Mutating an antibody Fv against a winged helix-turn-helix domain

An arginine stands on a helix of the target, a winged helix-turn-helix domain-containing protein from Bacteroidaceae, facing acidic side chains of an antibody Fv. The outcome of each mutation below is inferred from predicted structures, so both contacts and binding are computed rather than measured.

Target: MTLHEAMIEVLKEKKSPMTTKEIAEQLNQNKLYEKKDKSPIKASQIQIRAYNYKHLFVMEGNNISLKSN

Starting Fv: VH: QVQLQQPGSELVRPGASVKLSCKASGYFFNSDEIHWVKQRPGQGLEWIGNIDTDDDEINYNEKFKRKATLTVDTSSNTAYMELSSLTSEDSAVYFCTVTLLFYWGQGTSVTVSS VL: DVVMTQTPLSLPVSLGDQASISCRSSQSFRKSILSLFLHWYLQKPGQSPKLLIYKVSERYSGVPDRFSGSGSGTDFTLKISRVEAEDLGVYFCSQSRSSRVTFGGGTKLEIK

This is the structural model for those sequences.
């Protein structure tokens, strides 16, 4: 599962916006996505992935939600 | 504006290797997947593989696993694909594409000629 | 891997006609994020593919509203309500689920 796919799954389950920190904490707990070296996922990685993938995510400050159709 | 710069063409000999570059700008290169795609003249698109800049995880199409080697240099915002042991079958246009195939380079035309 | 089967291979039209292009996947995209990764492209000679439709039905920025996408499960369709000369070229569908990409074989939209 890719980082952006795991972000989508977490946001779909929550059904509301989450902060970059909350998403990183959830991914570190549920292990839907893991780095090859097993290091913790940081909120900054979540922020950059969401910023680059604007067709999937809406960012308002540190809050991330799924882009609605 | 996301832009991907690729060299226009490469002329190479059979049996040699070539390293193709894809320089990105207009977004944050250090958290994305960079995909590479082959298109032979008059033919469709073949996915070669990708590299994730967040964790350096690489996925290859099995067909290209012994042909292509994917790397990135995040300090220069550049992705590379090295093609080894070139034959006429490797003559094609090679695209890089990012952000779930939203943005595409213009492609590098590789000609393998004796 | 997911196989994307695209039909027709060639679609001759007159300007002003409606055009319809089909893409079938070997795996269902019903209840999942997987439909988020089904896209349509137009490629003109000597150019790279250009994104038209993403997430099955969303028009990319600058794409005219005569283009529409639809579908679910294994069946997806791109429609052009009134073909214009700038629409001619080869159309591809793609899927990029789980970092693995497959493309449809392409449909050449050309003048009769």
């Amino acid at each position: 599962m890719t980082l952006h796919e795991a972000m989508i799954e977490v946001l779909k389950e929550k059904k509301s916006p989450m902060t970059t920190k909350e998403i990183a904490e959830q991914l570190n707990q549920n292990k839907l996505y893991e780095k090859k070296d097993k290091s913790p996922i940081k909120a900054s990685q979540i922020q950059i992935r969401a910023y680059n993938y604007k067709h999937l995510f809406v960012m308002e400050g540190n809050n991330i939600s799924l882009k609605s159709n | 504006q996301v832009q991907l710069q690729q060299p226009g063409s490469e002329l190479v000999r059979p049996g040699a290797s070539v390293k193709l570059s894809c320089k990105a700008s207009g977004y944050f290169f250090n958290s994305d997947e960079i995909h590479w795609v082959k298109q032979r003249p008059g033919q469709g698109l073949e996915w070669i593989g990708n590299i994730d800049t967040d964790d350096d995880e690489i996925n290859y199409n099995e067909k290209f696993k012994r042909k292509a080697t994917l790397t990135v240099d995040t300090s220069s915002n550049t992705a590379y694909m090295e093609l080894s042991s070139l034959t006429s079958e490797d003559s094609a246009v090679y695209f890089c594409t990012v952000t779930l195939l939203f943005y595409w380079g213009q492609g590098t035309s590789v000609t393998v000629s004796s | 891997d997911v196989v994307m089967t695209q039909t027709p291979l060639s679609l001759p039209v007159s300007l002003g006609d409606q055009a319809s292009i089909s893409c079938r996947s070997s795996q269902s995209f019903r209840k999942s994020i997987l439909s988020l990764f089904l896209h349509w492209y137009l490629q003109k000679p000597g150019q790279s593919p250009k994104l038209l439709i993403y997430k099955v039905s969303e028009r990319y920025s600058g794409v005219p509203d005569r283009f529409s996408g639809s579908g679910s499960g294994t069946d997806f369709t791109l429609k052009i309500s009134r073909v214009e000369a700038e629409d001619l070229g080869v159309y591809f569908c793609s899927q990029s689920r789980s970092s693995r990409v497959t493309f449809g074989g392409g449909t050449k939209l050309e003048i009769k």

HC and LC denote the heavy and light chains, numbered sequentially; residues without either label belong to the target. That arginine, R49, forms salt bridges with HC D52 and HC D54. CDR-H1 lies along I48 to Y53, CDR-H3 touches H4, Y53, H55 and L56, and the LC reaches H4, E5, I8 and H55. Each design builds on the current lead, initially this Fv.

Against the target, LC I33L leaves predicted binding about unchanged. In CDR-L1, isoleucine grazes E9 and K12, while leucine rests against K12, and LC E58 gains a hydrogen bond to N69. This lightly engaged position seems to accept either isomer. The starting Fv remains the lead.

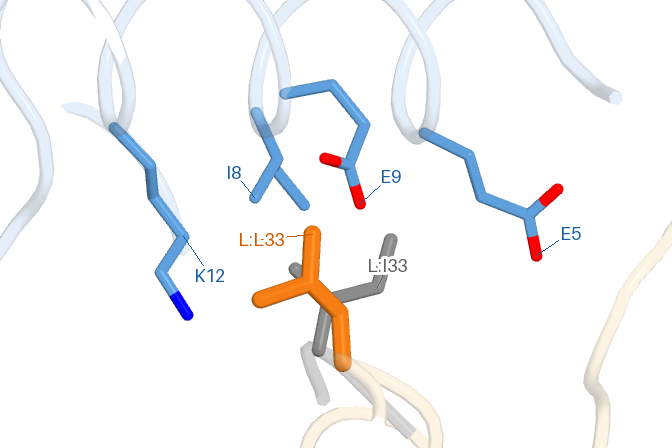
LC I33L near E5, I8, E9 and K12, with the old side chain gray, the new one orange and target residues blue. Dashes in these pictures mark polar contacts in a single prediction; the discussion ignores those that don't recur across predictions.

The design with LC Y54S is modelled as comparable to the current lead. The framework tyrosine lies against H55, whereas the much smaller serine makes no lasting contact, suggesting that this ring contributes little. The mutation is not kept.

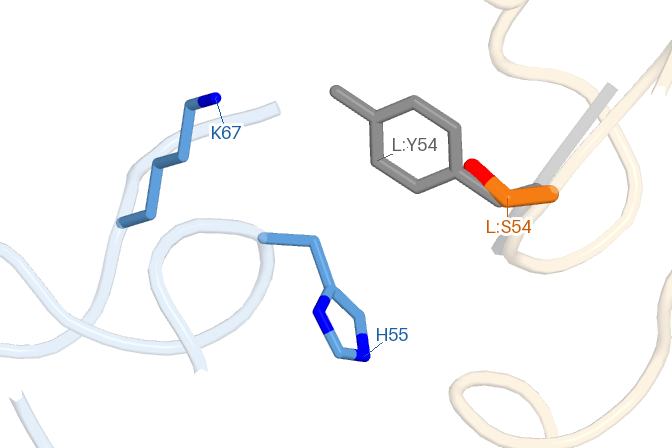
LC Y54S with target H55 and K67.

Swapping in HC L100F + HC F102Y is expected to weaken binding. In CDR-H3, phenylalanine keeps the leucine's contacts with H4 and Y53 but loses L56, while HC 102 touches H55 with either ring. A rigid ring may fit HC 100 poorly, though the added hydroxyl at HC 102 could also be responsible. Both are dropped.

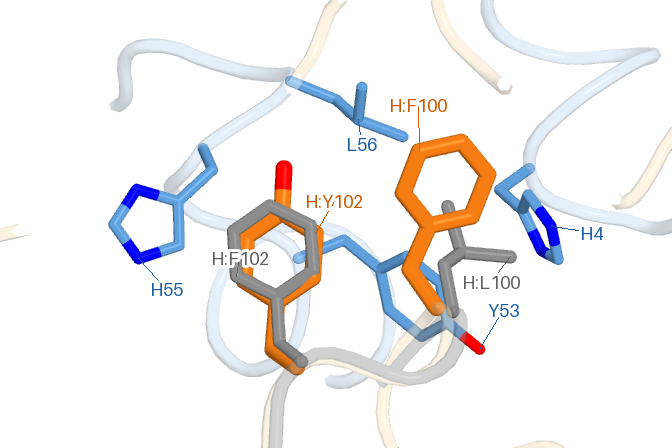
HC L100F + HC F102Y with target H4, Y53, H55 and L56.

With HC D54K + LC K55L, binding holds steady in the model. The CDR-H2 aspartate bonds to Q45 and R49; lysine makes no stable contact, and the HC D52 salt bridge also disappears. In CDR-L2, leucine trades a hydrogen bond to the H55 backbone for packing against L56. Either the salt bridges matter little or the new packing compensates. The lead stands.

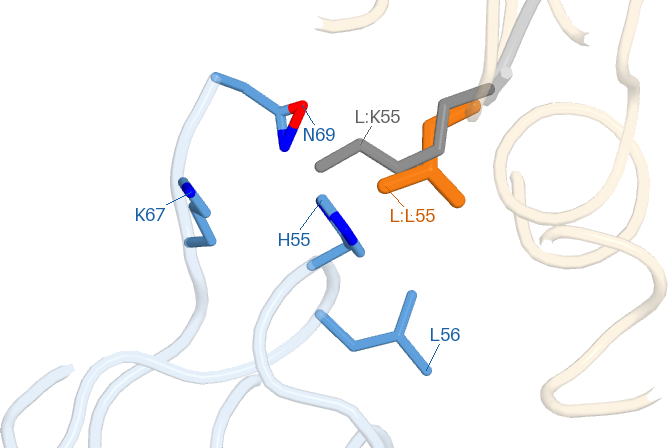
LC K55L with target H55, L56, K67 and N69.

HC T99W is a predicted setback. The CDR-H3 threonine sits against Y53, while tryptophan leaves it for N52 and K54 and hydrogen-bonds to the N52 backbone. The indole is probably too bulky for the original spot, and it is discarded.

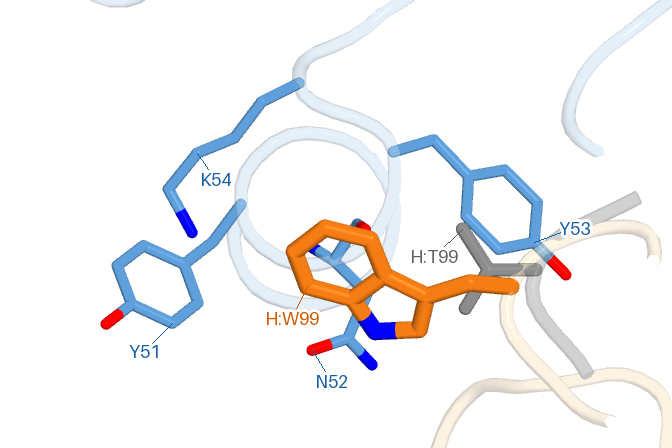
HC T99W with target Y51, N52, Y53 and K54.

LC L36Y + LC Y54S makes for a similar binder in the prediction. Tyrosine in CDR-L1 retains I8 and adds L56, while serine again gives up H55. Since LC Y54S alone is neutral, the larger ring at LC 36 appears tolerated without benefit. Neither is retained.

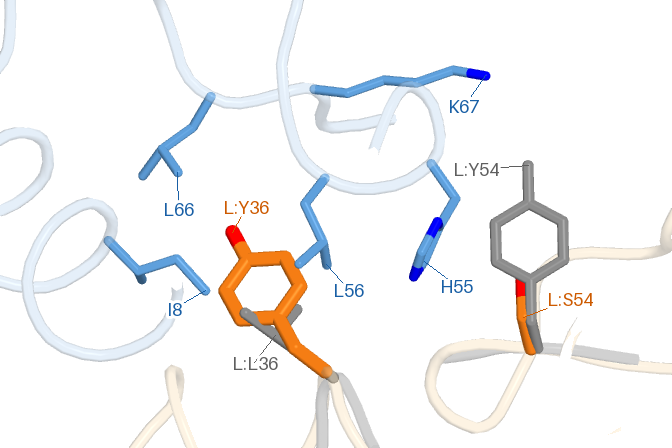
LC L36Y + LC Y54S with target I8, H55, L56, L66 and K67.

The design with HC D32T is predicted to bind more strongly than the current lead. The CDR-H1 aspartate packs against and hydrogen-bonds to Y53; threonine only brushes R49, N52 and Y53. Its neighbors shift: HC S31 gains a hydrogen bond to the Q45 backbone and packs against R49, and HC N30 replaces HC F28 against I48. The benefit may come from a better seated loop, or from no longer burying a charge. This becomes the current lead.

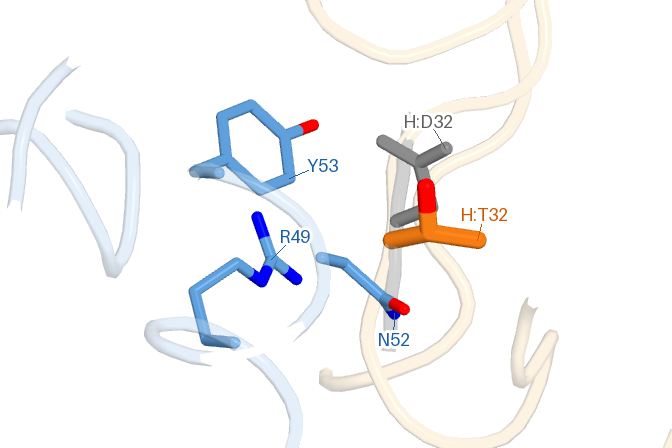
HC D32T with target R49, N52 and Y53.

Introducing HC D54E + LC S98L leaves a much weaker predicted binder. The longer glutamate switches its salt bridge from R49 to K35 and lies against L3 and Q45. In CDR-L3, where serine skims E5, leucine bonds to it through the backbone. The recent gains at HC N30 and HC S31 vanish, hinting that CDR-H1 is displaced, but either mutation could be the cause. Both are rejected.

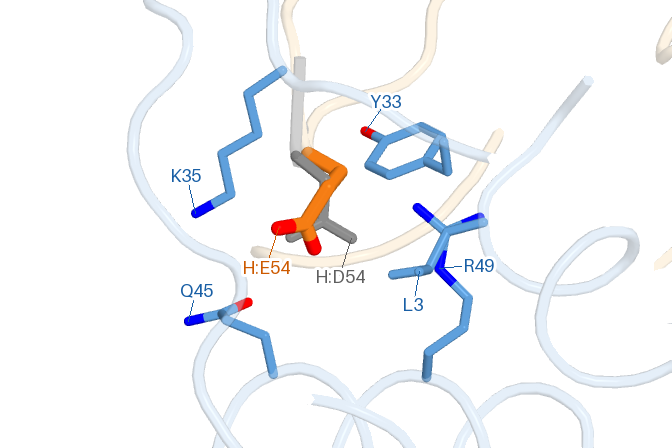
HC D54E with target L3, Y33, K35, Q45 and R49.

With HC S31N, modelled binding drops. Asparagine preserves the CDR-H1 serine's hydrogen bonds to Q45, R49 and N52 and its packing against I48 and R49, so its own contacts do not explain the decline. Elsewhere, HC D54 exchanges its R49 salt bridge for a hydrogen bond to Y33, and HC T99 leaves Y53. The lead keeps serine.

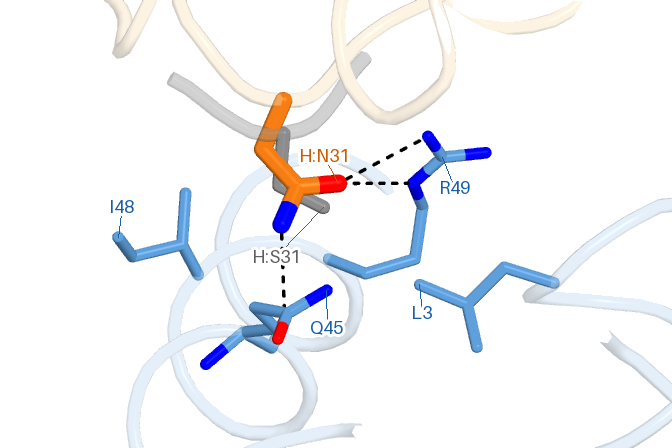
HC S31N with target L3, Q45, I48 and R49.

HC S31M amounts to a large predicted setback. Serine is hydrogen-bonded along the R49 helix, but with methionine the model cannot place the antibody reliably, so no new contacts can be read. A long nonpolar side chain plausibly fits badly in this close, polar spot. The lead is unchanged.

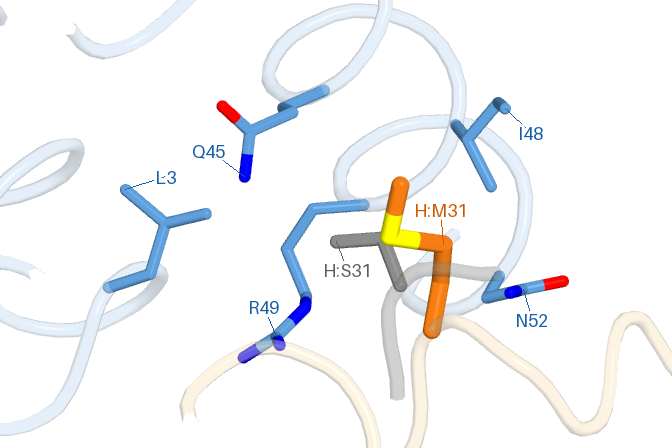
HC S31M with target L3, Q45, I48, R49 and N52.

Against the target, HC T99A + LC R97F gives a far better predicted binder. Alanine gives up the threonine's packing against Y53 and its hydrogen bond to the N52 backbone, keeping only light contact. In CDR-L3, phenylalanine replaces an unengaged arginine and lies against E5. HC L100 also reaches H55, LC S32 bonds to K12, and LC L36 regains I8. Less bulk under CDR-H3 and a new packing surface may both let the chains settle closer, though their shares cannot be separated. Both enter the lead.

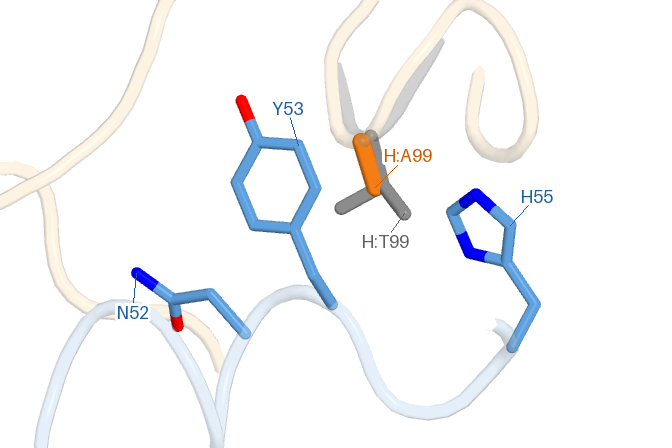
HC T99A with target N52, Y53 and H55.

The design with HC S31N + HC L100D is modelled as stronger than the current lead. Asparagine keeps the serine's hydrogen bonds but no longer packs against R49, and HC D54 again trades R49 for Y33. Aspartate loses the leucine's contact with H4, stays against Y53 and H55, and adds a hydrogen bond to H55, whose imidazole is a natural partner for a carboxylate. The earlier loss with HC S31N alone makes aspartate the tempting explanation, but the background has since changed. Both are carried forward.

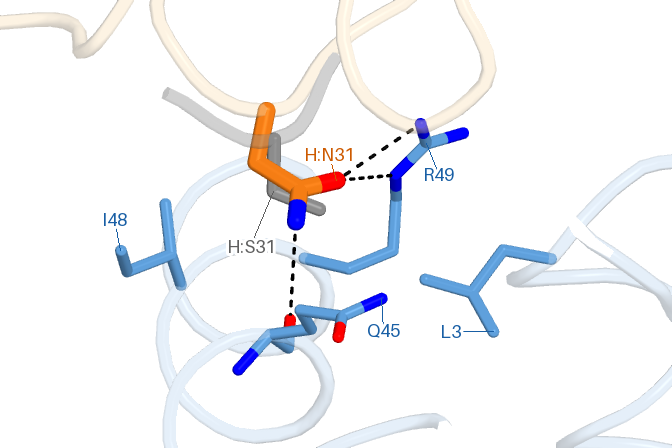
HC S31N with target L3, Q45, I48 and R49.

Swapping in HC E33W + HC D55I is expected to weaken binding sharply. In CDR-H1, tryptophan keeps the backbone hydrogen bond to Y53 but lies against T2 instead of H4. In CDR-H2, isoleucine touches Y33 as aspartate does, yet HC D54 and HC D56 lose their hydrogen bonds to Y33 and K36. Replacing two acids with bulky hydrophobic groups may disturb this polar edge. Neither is kept.

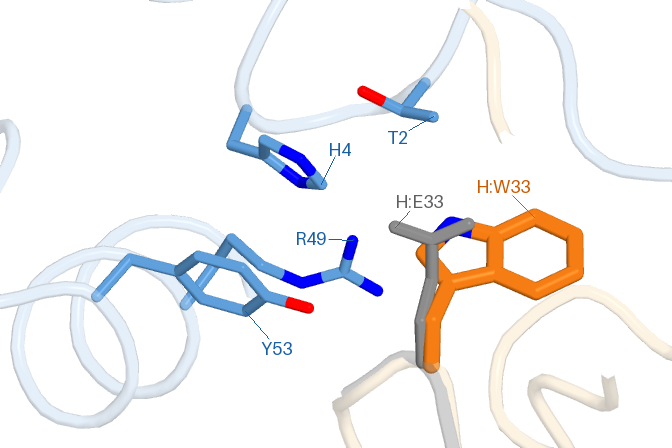
HC E33W with target T2, H4, R49 and Y53.

With HC D54S, computed binding stays level. Aspartate hydrogen-bonds to Y33 and Q45, and serine to Y33 and R49, so a negative charge seems dispensable here. The lead retains aspartate.

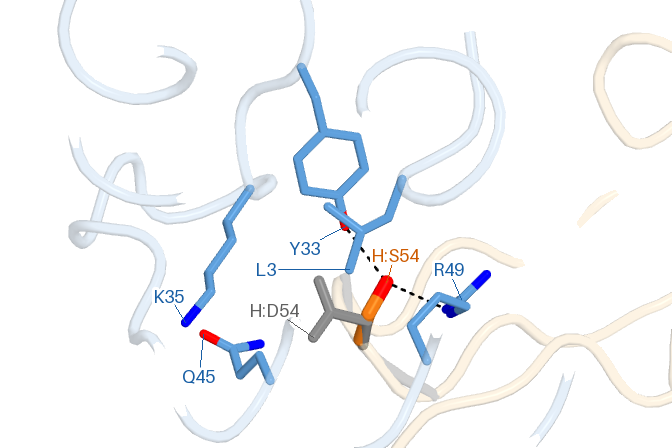
HC D54S with target L3, Y33, K35, Q45 and R49.

HC F28V + HC E57D is a setback in the prediction. The CDR-H1 phenylalanine covers I48 and Y51 and bonds to N52 through its backbone; valine merely grazes N52. In CDR-H2, aspartate makes firmer contact with K36 than glutamate does, but HC D56 loses its hydrogen bond there. Lost aromatic packing is a plausible cause, although it is not isolated. Both are dropped.

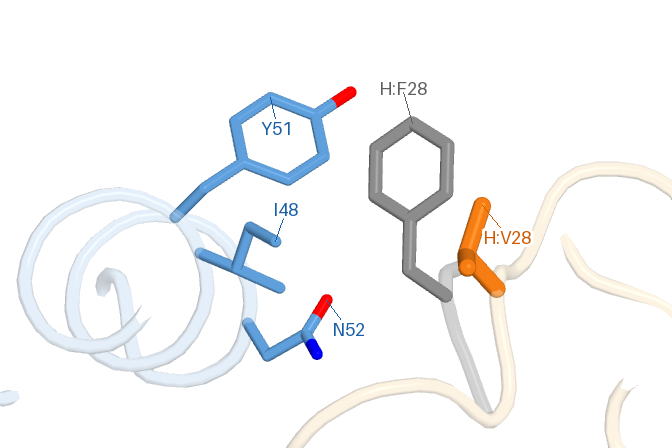
HC F28V with target I48, Y51 and N52.

The best design carries HC S31N + HC D32T + HC T99A + HC L100D + LC R97F. It has a confidently modelled interface and is predicted to bind far better than the starting Fv.

Final Fv: VH: QVQLQQPGSELVRPGASVKLSCKASGYFFNNTEIHWVKQRPGQGLEWIGNIDTDDDEINYNEKFKRKATLTVDTSSNTAYMELSSLTSEDSAVYFCTVADLFYWGQGTSVTVSS VL: DVVMTQTPLSLPVSLGDQASISCRSSQSFRKSILSLFLHWYLQKPGQSPKLLIYKVSERYSGVPDRFSGSGSGTDFTLKISRVEAEDLGVYFCSQSFSSRVTFGGGTKLEIK

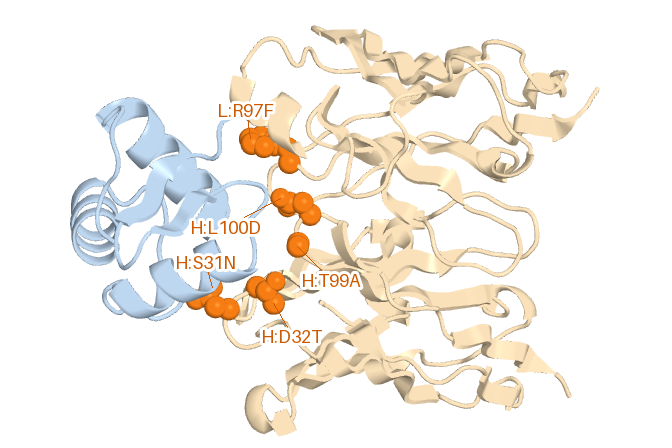
The final complex, with the target pale blue, the Fv pale orange and mutated side chains as orange spheres.

Along the target's Q45 to N52 helix, the predictions favor an aromatic HC 28 over I48 and Y51, a compact hydrogen-bonding residue at HC 31, and threonine over aspartate at HC 32. HC D52 pairs with R49, while HC 54 needs no charge. Around Y53 and H55, the best model has a small HC 99 and an aspartate at HC 100. On the H4 to K12 helix, it uses hydrophobic LC 33, 36, 37 and 97, with a hydrogen bond from LC S32. Several of these preferences rest on paired mutations and remain tentative.

The predictions argue most directly against methionine at HC 31 and tryptophan at HC 99. They also disfavor the pairs HC E33W + HC D55I, HC D54E + LC S98L and HC L100F + HC F102Y. Extra bulk on the HC side generally fares poorly, while the mutations tried at LC 33, 36 and 54 make little predicted difference.